# Refining an antibody Fv against a Halanaerobium cofactor biosynthesis protein

The target was a dinitrogenase iron-molybdenum cofactor biosynthesis domain-containing protein from Halanaerobium, or possibly one domain of it. Its site consisted mostly of loops, including the glycine-rich end of the chain, with short stretches of helix and strand.

Target sequence: MKLIIPAVGASNFETEIHENFGRANYFAVINCENNQIKFVNNTAANKSSGAGVGAAQLCADQNADAVAAYHFGPKAYEALKAAGIELLDLKEQKLIKEAFNDYQAGNLTEAEAGPGGHF

Starting Fv: VH: QVQLVQSGAEVKKPGSSVKVSCKASGGTISDVYFSWVRQAPGQGLEYLGEVDLESGTANYNKKFKGRVTITADKSTSTAYMELSSLRSEDTAVYYCARHYEDEETSQILLQYWGQGTMVTVSS VL: DVVMTQSPLSLPVTLGQPASISCRSSQSLVRGPSYALLNWFQQRPGQSPRRLIYKLSNRDSGVPDRFSGSGSGTDFTLKISRVEAEDVGVYYCMQSLKLPLTFGQGTKLEIK

In silico complex, binder last:
Amino acid sequence: MKLIIPAVGASNFETEIHENFGRANYFAVINCENNQIKFVNNTAANKSSGAGVGAAQLCADQNADAVAAYHFGPKAYEALKAAGIELLDLKEQKLIKEAFNDYQAGNLTEAEAGPGGHF
Amino acid sequence: QVQLVQSGAEVKKPGSSVKVSCKASGGTISDVYFSWVRQAPGQGLEYLGEVDLESGTANYNKKFKGRVTITADKSTSTAYMELSSLRSEDTAVYYCARHYEDEETSQILLQYWGQGTMVTVSS
Amino acid sequence: DVVMTQSPLSLPVTLGQPASISCRSSQSLVRGPSYALLNWFQQRPGQSPRRLIYKLSNRDSGVPDRFSGSGSGTDFTLKISRVEAEDVGVYYCMQSLKLPLTFGQGTKLEIK
């Protein structure tokens, strides 16, 4: 089980969650079986358009089972769903650790596509 | 400078349909959504739905399901809203509004508004 | 749908005095520790709506700093520190968390 969370930086579980899925600087990639975390650069973040679809492709390339974020734009939502990835809402969580703990506890709800526009 | 220019006022009979256009000029045309919002006389604002200019994919307020169709023509940067089976309570000013992704923000909803199109439904 | 409830619906104010408009949502609009998906619009008489504030407290370009947005959870406030004659109009809150986008009923600001 791999969980991906958009991240402001690339340090550890105390890293802050990025408010933008498609424009996040990094993705935290968490192996939920051994609690290992790694970070990948979001190469789609600087695209003039299509950043959400590009970010979704990066998550699929990492073999993500789930992605948790504050919201998903409709294009990112459709791309992640087409890849068979579970989409989960974050609300008040600030740190990756908090989102990961809520995921493990089954406390995250399924995301819906956000109102128009990317991310 | 984004400008949204809507088609002119319409007077319609109950049971007919109306199609309102909204043409955008200025700004970028990629990653653009057009939204439709209406306002009955003396009333508040009500969202109808939106369309992605690039793909033509639309989302609708379920309150209007089956009566509203929202489309886009990418080549002219124009969105259309068609409302069918008109009733007197559909008398309203119909606004288009638009947003696009800002490089530094993920969501800039309803940033630019058209001038509005008055649709009057009367017997 | 997310229900948005504004109060008051009518707000007579003396020029130069502060004004405050409340907006309540039927579910939390919080997304992250420091913002919510709550927006404010102004509609002057005879004009199209104009966005004033997005994502809780961010003023749009050209909006005077006498306008400020605040709130948390389900309770939100638009404040005008000193009302000017040009502030007459109807103010709407709007949630942008879920489709359909939903607006409050509007608050009509008038000069006494």
């Amino acid at each position: 089980m791999k969980l991906i969370i958009p991240a402001v930086g690339a340090s550890n579980f105390e890293t802050e969650i990025h408010e933008n899925f498609g424009r996040a600087n990094y993705f935290a990639v968490i192996n939920c079986e051994n609690n290992q975390i790694k970070f990948v650069n979001n190469t789609a973040a600087n695209k003039s358009s299509g950043a959400g679809v590009g970010a979704a492709q990066l998550c699929a390339d990492q073999n993500a089972d789930a992605v948790a974020a504050y919201h998903f734009g409709p294009k990112a939502y459709e791309a992640l769903k087409a890849a068979g990835i579970e989409l989960l809402d974050l609300k008040e969580q600030k740190l990756i650790k908090e989102a990961f703990n809520d995921y493990q506890a089954g406390n995250l709800t399924e995301a819906e596509a956000g109102p128009g526009g990317h991310f | 400078q984004v400008q949204l220019v809507q088609s002119g006022a319409e007077v319609k009979k109950p049971g007919s349909s109306v199609k309102v256009s909204c043409k955008a000029s200025g700004g970028t045309i990629s990653d653009v959504y057009f939204s439709w919002v209406r306002q009955a006389p003396g009333q508040g604002l009500e969202y109808l739905g939106e369309v992605d200019l690039e793909s033509g994919t639309a989302n609708y307020n379920k309150k209007f399901k089956g009566r509203v169709t929202i489309t886009a023509d990418k080549s002219t940067s124009t969105a259309y809203m068609e409302l069918s089976s008109l009733r007197s309570e559909d008398t309203a000013v119909y606004y288009c509004a638009r947003h696009y992704e800002d490089e530094e923000t993920s969501q800039i909803l309803l940033q630019y508004w058209g001038q509005g199109t008055m649709v009057t439904v009367s017997s | 749908d997310v229900v948005m409830t504004q109060s008051p619906l009518s707000l007579p104010v003396t020029l130069g005095q502060p004004a405050s408009i409340s907006c309540r949502s039927s579910q939390s609009l919080v997304r992250g520790p420091s913002y919510a998906l709550l927006n404010w619009f102004q509609q002057r008489p005879g004009q199209s709506p104009r966005r004033l504030i997005y994502k809780l407290s961010n003023r749009d370009s050209g909006v005077p700093d006498r306008f400020s947005g605040s709130g948390s959870g389900t309770d939100f406030t638009l404040k005008i520190s000193r009302v000017e004659a040009e502030d007459v109009g109807v103010y709407y809150c709007m949630q942008s968390l879920k489709l359909p986008l939903t607006f409050g009923q509007g608050t009509k600001l008038e000069i006494k």

The structures and binding effects described here, however plausible, were predicted and not measured. Antibody residues carry a VH or VL label and are numbered sequentially along each chain; unlabelled residues belong to the target. Each step mutated the incumbent, the best design so far.

## Step 1: VL Tyr35Trp

VL Tyr35Trp gave a better predicted binder, which became the incumbent. The starting Fv had no reliable pose, whereas the new tryptophan in CDR-L1 hydrogen-bonded to Glu19 and lay against Glu19 and Tyr70. An indole offers both a broad face and a hydrogen-bond donor, which may have helped settle the complex.

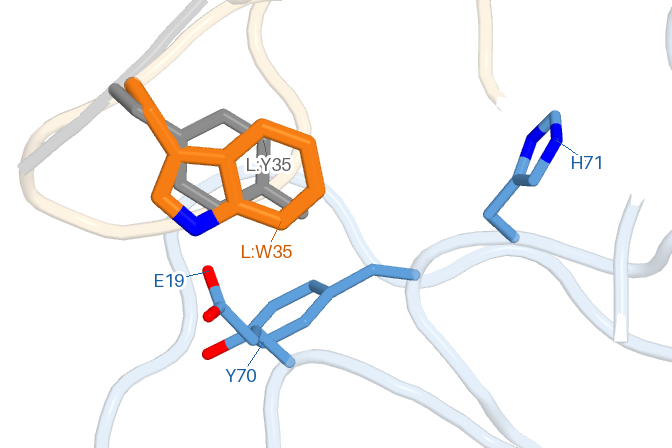
VL Tyr35Trp is shown with the old side chain gray, the new one orange, and target Glu19, Tyr70 and His71 blue. The close-ups each come from a single predicted structure, whose polar contacts are dashed; a bond that most other predictions lack is treated as absent in the text.

## Step 2: VH Ser106Asn and VL Gly32Ala

Predicted affinity fell with VH Ser106Asn and VL Gly32Ala, and both were discarded. In the incumbent, the CDR-H3 serine hydrogen-bonded to the Gly117 backbone and, through its own backbone, to His118. The CDR-L1 glycine paired backbone to backbone with Lys91. The mutant could not be placed with confidence; either larger residue might have disturbed these close approaches.

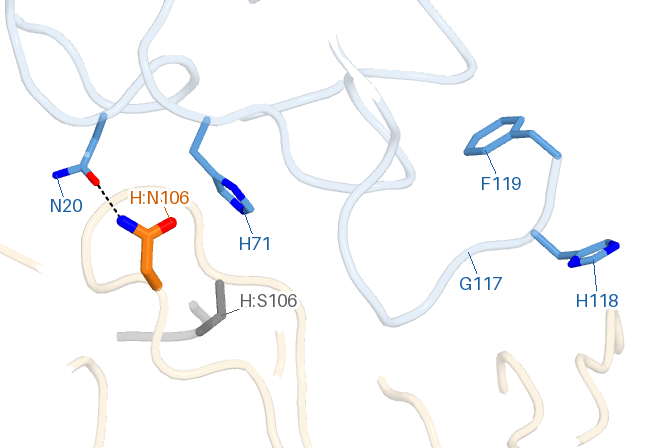
VH Ser106Asn is shown near target Gly117, His118 and Phe119.

## Step 3: VH Ser30Asp, Glu104Ser and Ile108Gly, with VL Trp35Leu

Together, VH Ser30Asp, VH Glu104Ser, VH Ile108Gly and VL Trp35Leu scored above the incumbent and were kept. VH Asp30 in CDR-H1 gained contact with Ser49. In CDR-H3, VH position 104 exchanged a glancing contact with Asn20 for a backbone hydrogen bond to Arg23, while VH position 108 stayed disengaged.

VL Leu35 only grazed Glu19, and salt bridges from VH Asp102 to Arg23 and VL Lys55 to Glu19 disappeared. The contacts did not clearly explain the net gain, and no mutation could be credited alone.

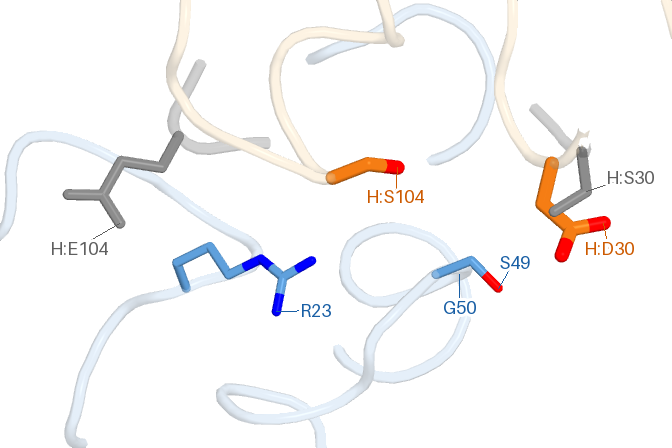
VH Glu104Ser and Ser30Asp are shown near target Arg23, Ser49 and Gly50, with the old binder laid onto the new pose.

## Step 4: VH Gln107Gly and VL Ser96Asp

The pair VH Gln107Gly and VL Ser96Asp was expected to help and was carried forward. VH position 107 made no lasting target contact in either form. In CDR-L3, the serine had brushed Pro115, whereas the aspartate hydrogen-bonded through its backbone to His118. VH Glu101 also met Phe119, and VL Leu37 met His71, suggesting a closer fit of the surrounding loops.

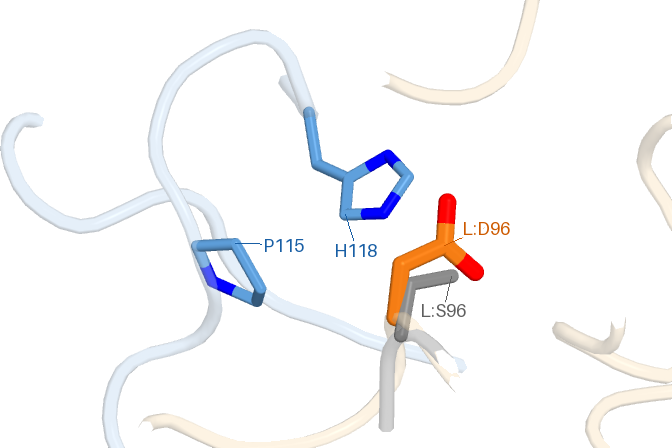
VL Ser96Asp is shown beside target Pro115 and His118.

## Step 5: VH Asp31Trp

VH Asp31Trp made a poorer predicted binder and was dropped. The CDR-H1 aspartate had rested on Ser49. Tryptophan reached Gly50 and Lys75 as well, but VL Leu37 lost His71. Wider contact may have been poor compensation for removing a negative charge near Arg23 and Lys75.

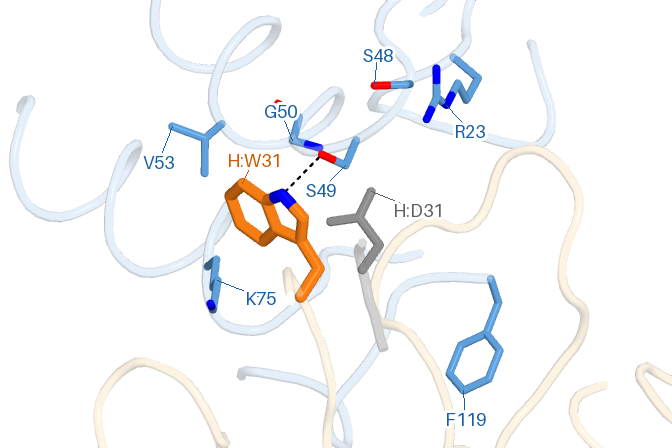
VH Asp31Trp is shown among target Arg23, Ser49, Gly50 and Lys75.

## Step 6: VH Gly107Ile and VL Asp96Ser

With VH Gly107Ile and VL Asp96Ser, the design scored below the incumbent, which stayed. VH position 107 remained out of steady contact, while VL Ser96 gave up the His118 hydrogen bond and merely skimmed Pro115. The pose shifted, separating VH Asp31 from Ser49 and VH Glu101 from Phe119. This fitted a role for VL Asp96, although losing a flexible glycine could also have mattered.

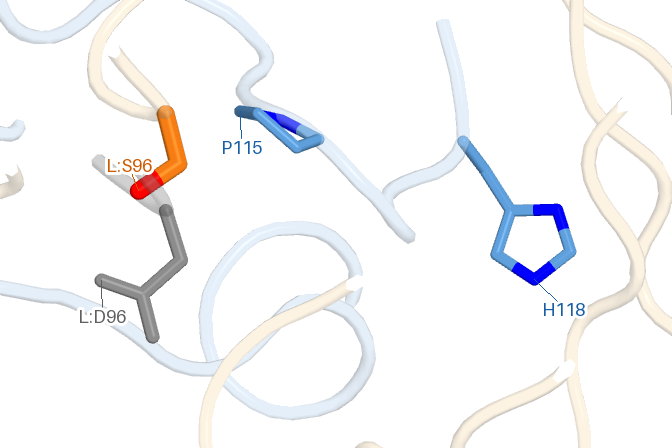
VL Asp96Ser is shown beside target Pro115 and His118.

## Step 7: VL Leu37Phe

Predicted affinity rose with VL Leu37Phe, which was retained. Both side chains packed against His71 and His118 from CDR-L1, but a flat aromatic ring probably suited the histidines better. Nearby, VL Arg31 traded a hydrogen bond to the Tyr70 backbone for one to the Leu90 backbone and gained contact with Lys91. VL Leu99 also reached Gly114.

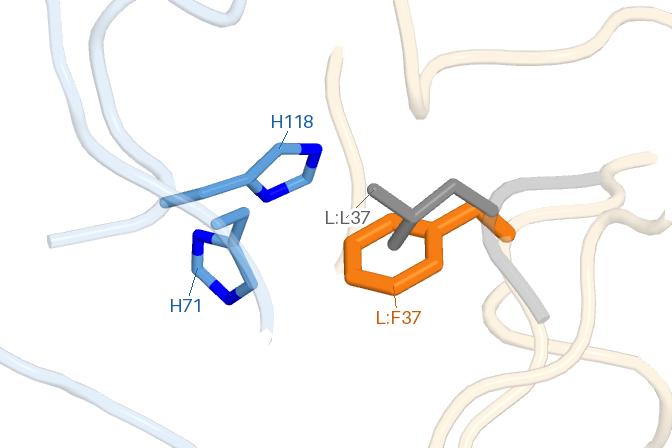
VL Leu37Phe is shown with target His71 and His118.

## Step 8: VH Ser106Asp and VL Arg31Lys

VH Ser106Asp with VL Arg31Lys produced a better predicted binder and a new incumbent. The serine had by then no steady target contact; aspartate hydrogen-bonded to His118 and packed against His118 and Phe119. In CDR-L1, lysine preserved arginine's Asp89 salt bridge, Tyr70 packing and bond to the Leu90 backbone. It lost Lys91 but added a hydrogen bond to the Tyr70 backbone. Either mutation could have contributed.

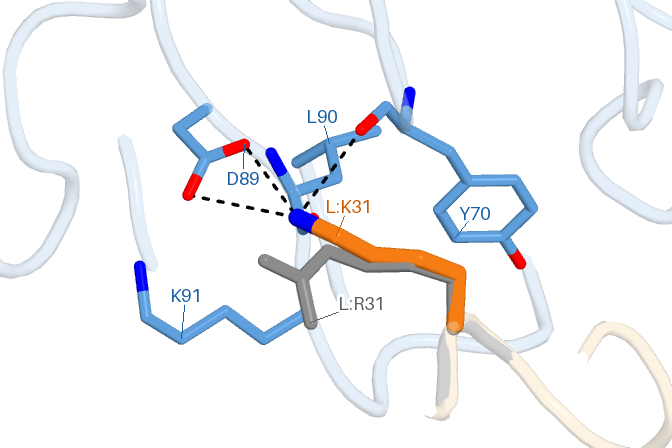
VL Arg31Lys is shown among target Tyr70, Asp89, Leu90 and Lys91.

## Step 9: VL Leu99Ile

VL Leu99Ile left predicted affinity essentially unchanged and was not adopted. Both isomers lay against Gly114 and Pro115, suggesting that this CDR-L3 position tolerated different branching. A new contact between VH Tyr33 and Pro74 brought no evident advantage.

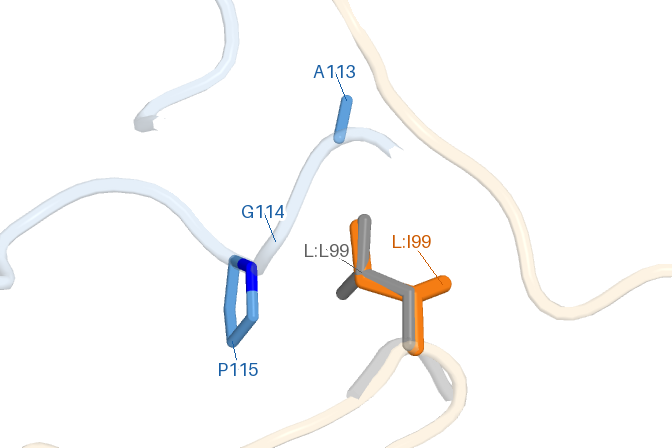
VL Leu99Ile is shown beside target Ala113, Gly114 and Pro115.

## Step 10: VH Asp102Glu and Glu103Gly, with VL Lys31Arg and Leu56Ile

The combination of VH Asp102Glu, VH Glu103Gly, VL Lys31Arg and VL Leu56Ile scored about level with the incumbent, which remained. VH position 102 and VL position 56 had no persistent target contact before or after. VH position 103 in CDR-H3 lost a faint contact with Arg23 but still grazed Phe119. VL Arg31 exchanged the Tyr70 backbone bond for Lys91 packing, and VL Leu35 reached Tyr70. The tie could have concealed opposing effects.

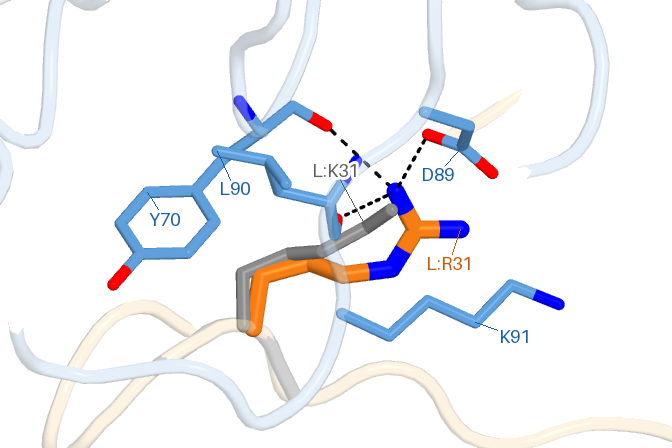
VL Lys31Arg is shown near target Tyr70, Asp89, Leu90 and Lys91.

## Step 11: VL Lys31Arg

On its own, VL Lys31Arg was expected to hurt, so lysine stayed. Arginine again kept the Asp89 salt bridge but missed the Tyr70 backbone, and VH Asp106 lost Phe119. Lysine's compact ammonium group apparently fitted between the backbone carbonyls better than a broad guanidinium. This supported a contribution from lysine in step 8 and hinted that other mutations had offset its loss in step 10.

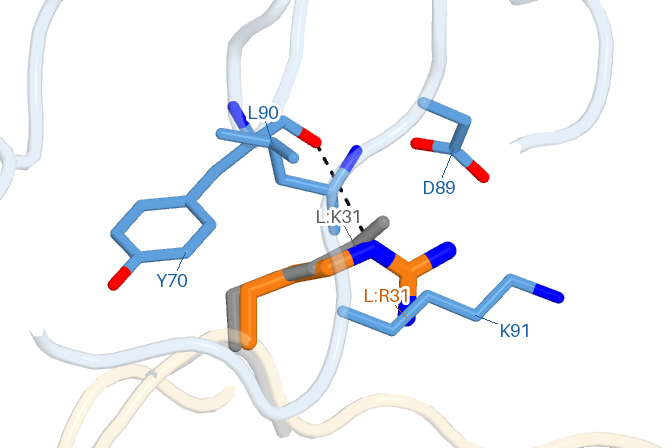
VL Lys31Arg is shown with target Tyr70, Asp89, Leu90 and Lys91.

## Step 12: VL Asp96Asn

VL Asp96Asn lowered predicted affinity and was rejected. Aspartate had packed against His118 and bonded to it through the backbone; asparagine lay against Phe119 instead. VH Leu109 lost His118, VH Asp106 lost Phe119, and the Arg23 salt bridge passed from VH Asp31 to VH Asp102. New VH contacts with Gly116 and Lys75 did not compensate. Because the two side chains are similar in size, charge probably helped organize this region.

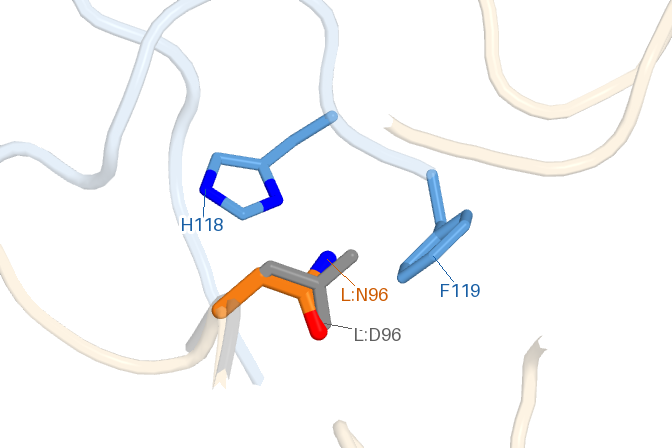
VL Asp96Asn is shown beside target His118 and Phe119.

## Step 13: VL Lys31Trp

The VL Lys31Trp variant scored below the incumbent and was set aside. Tryptophan bonded to the Glu19 backbone and spread over Glu19, Tyr70, His71 and His118, while VL Val30 and VL Lys55 gained contacts too. However, the Asp89 salt bridge and the bonds to the Tyr70 and Leu90 backbones vanished, along with CDR-L3 packing on His118 and Gly114. Bulk seemed a poor substitute for lysine's polar network.

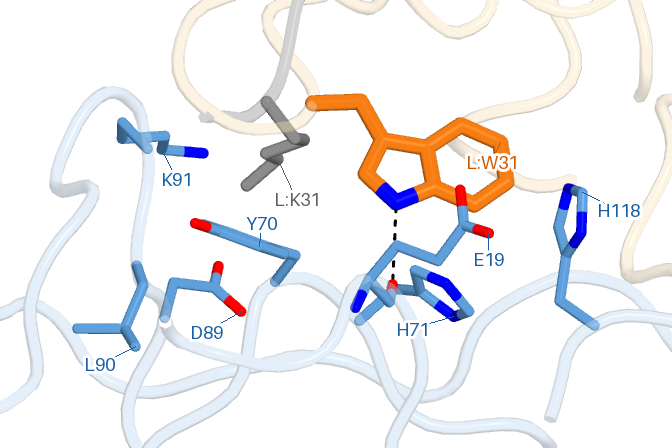
VL Lys31Trp is shown among target Glu19, Tyr70, His71, Asp89 and His118.

## Step 14: VL Leu35Phe

VL Leu35Phe yielded a poorer predicted binder, so leucine remained. Phenylalanine kept the Glu19 contact and added Tyr70, and VL Lys55 formed a salt bridge with Glu19, but VH Asp106 lost Phe119. The local contacts did not explain the decline. Nor was a general dislike of rings established, since tryptophan had improved on tyrosine here and was replaced only alongside other mutations.

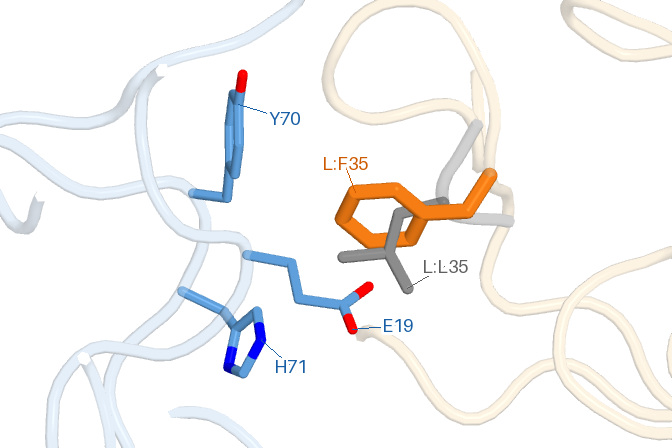
VL Leu35Phe is shown near target Glu19, Tyr70 and His71.

## Step 15: VL Lys31Pro

Predicted affinity fell sharply with VL Lys31Pro, and the incumbent stood. Proline touched Glu19 and Tyr70 and made a backbone hydrogen bond to Lys94, but lysine's polar links to Tyr70, Asp89 and Leu90 were gone. The Fv shifted: VH gained contacts with Lys75, Pro115 and Gly116, while VH Asp31 lost Arg23 and Ser49, and VH His99 lost Gly117. Proline's constrained backbone may have compounded the loss of charge.

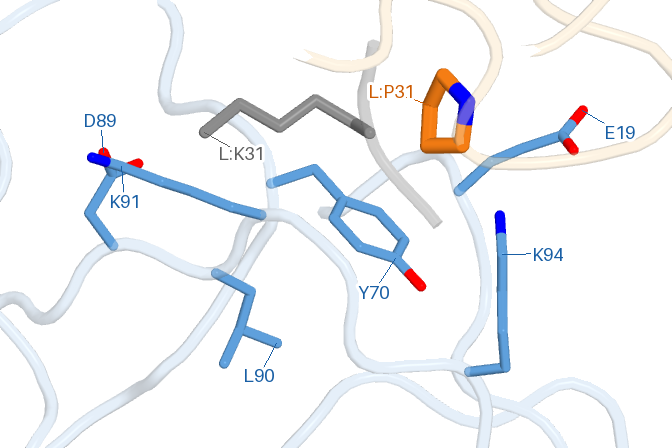
VL Lys31Pro is shown among target Glu19, Tyr70, Asp89, Leu90 and Lys94.

## The final design

The best design came from step 8. It scored far above the start and had a confidently predicted interface. It carried Ser30Asp, Glu104Ser, Ser106Asp, Gln107Gly and Ile108Gly in VH, and Arg31Lys, Tyr35Leu, Leu37Phe and Ser96Asp in VL.

Final Fv: VH: QVQLVQSGAEVKKPGSSVKVSCKASGGTIDDVYFSWVRQAPGQGLEYLGEVDLESGTANYNKKFKGRVTITADKSTSTAYMELSSLRSEDTAVYYCARHYEDESTDGGLLQYWGQGTMVTVSS VL: DVVMTQSPLSLPVTLGQPASISCRSSQSLVKGPSLAFLNWFQQRPGQSPRRLIYKLSNRDSGVPDRFSGSGSGTDFTLKISRVEAEDVGVYYCMQDLKLPLTFGQGTKLEIK

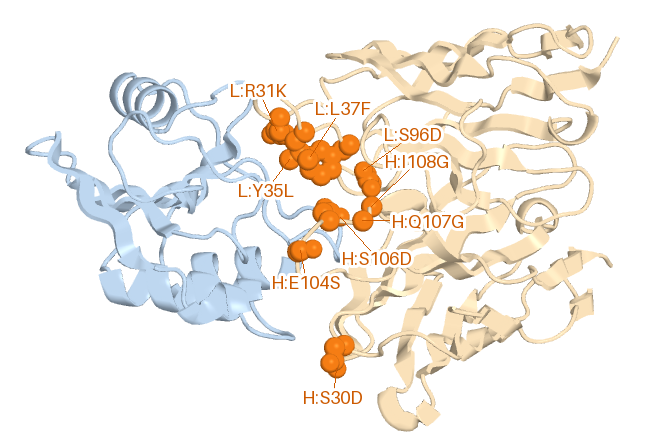
The final complex is shown with the target pale blue, the binder pale orange, and side chains that differ from the start as orange spheres.

## What this target wants from a binder

The predictions favored surrounding the target's Gly114–Phe119 segment, especially His118. Single mutations supported an aromatic ring at VL 37 and aspartate at VL 96. VH Asp106 and VH Leu109 also held His118, though neither was tested alone, and either leucine or isoleucine at VL 99 covered Gly114 and Pro115.

Elsewhere, the models favored complementary charge. Lysine at VL 31 joined Asp89 to the Tyr70 and Leu90 backbones, while VH Asp31 paired with Arg23 and Lys75, and VH Asp52 with Lys75.

The predictions argued against arginine, tryptophan and especially proline at VL 31, asparagine at VL 96, tryptophan at VH 31, and phenylalanine in place of VL Leu35. At position 31 of both chains, a well-placed charge was predicted to be worth more than a larger side chain that touched more of the target.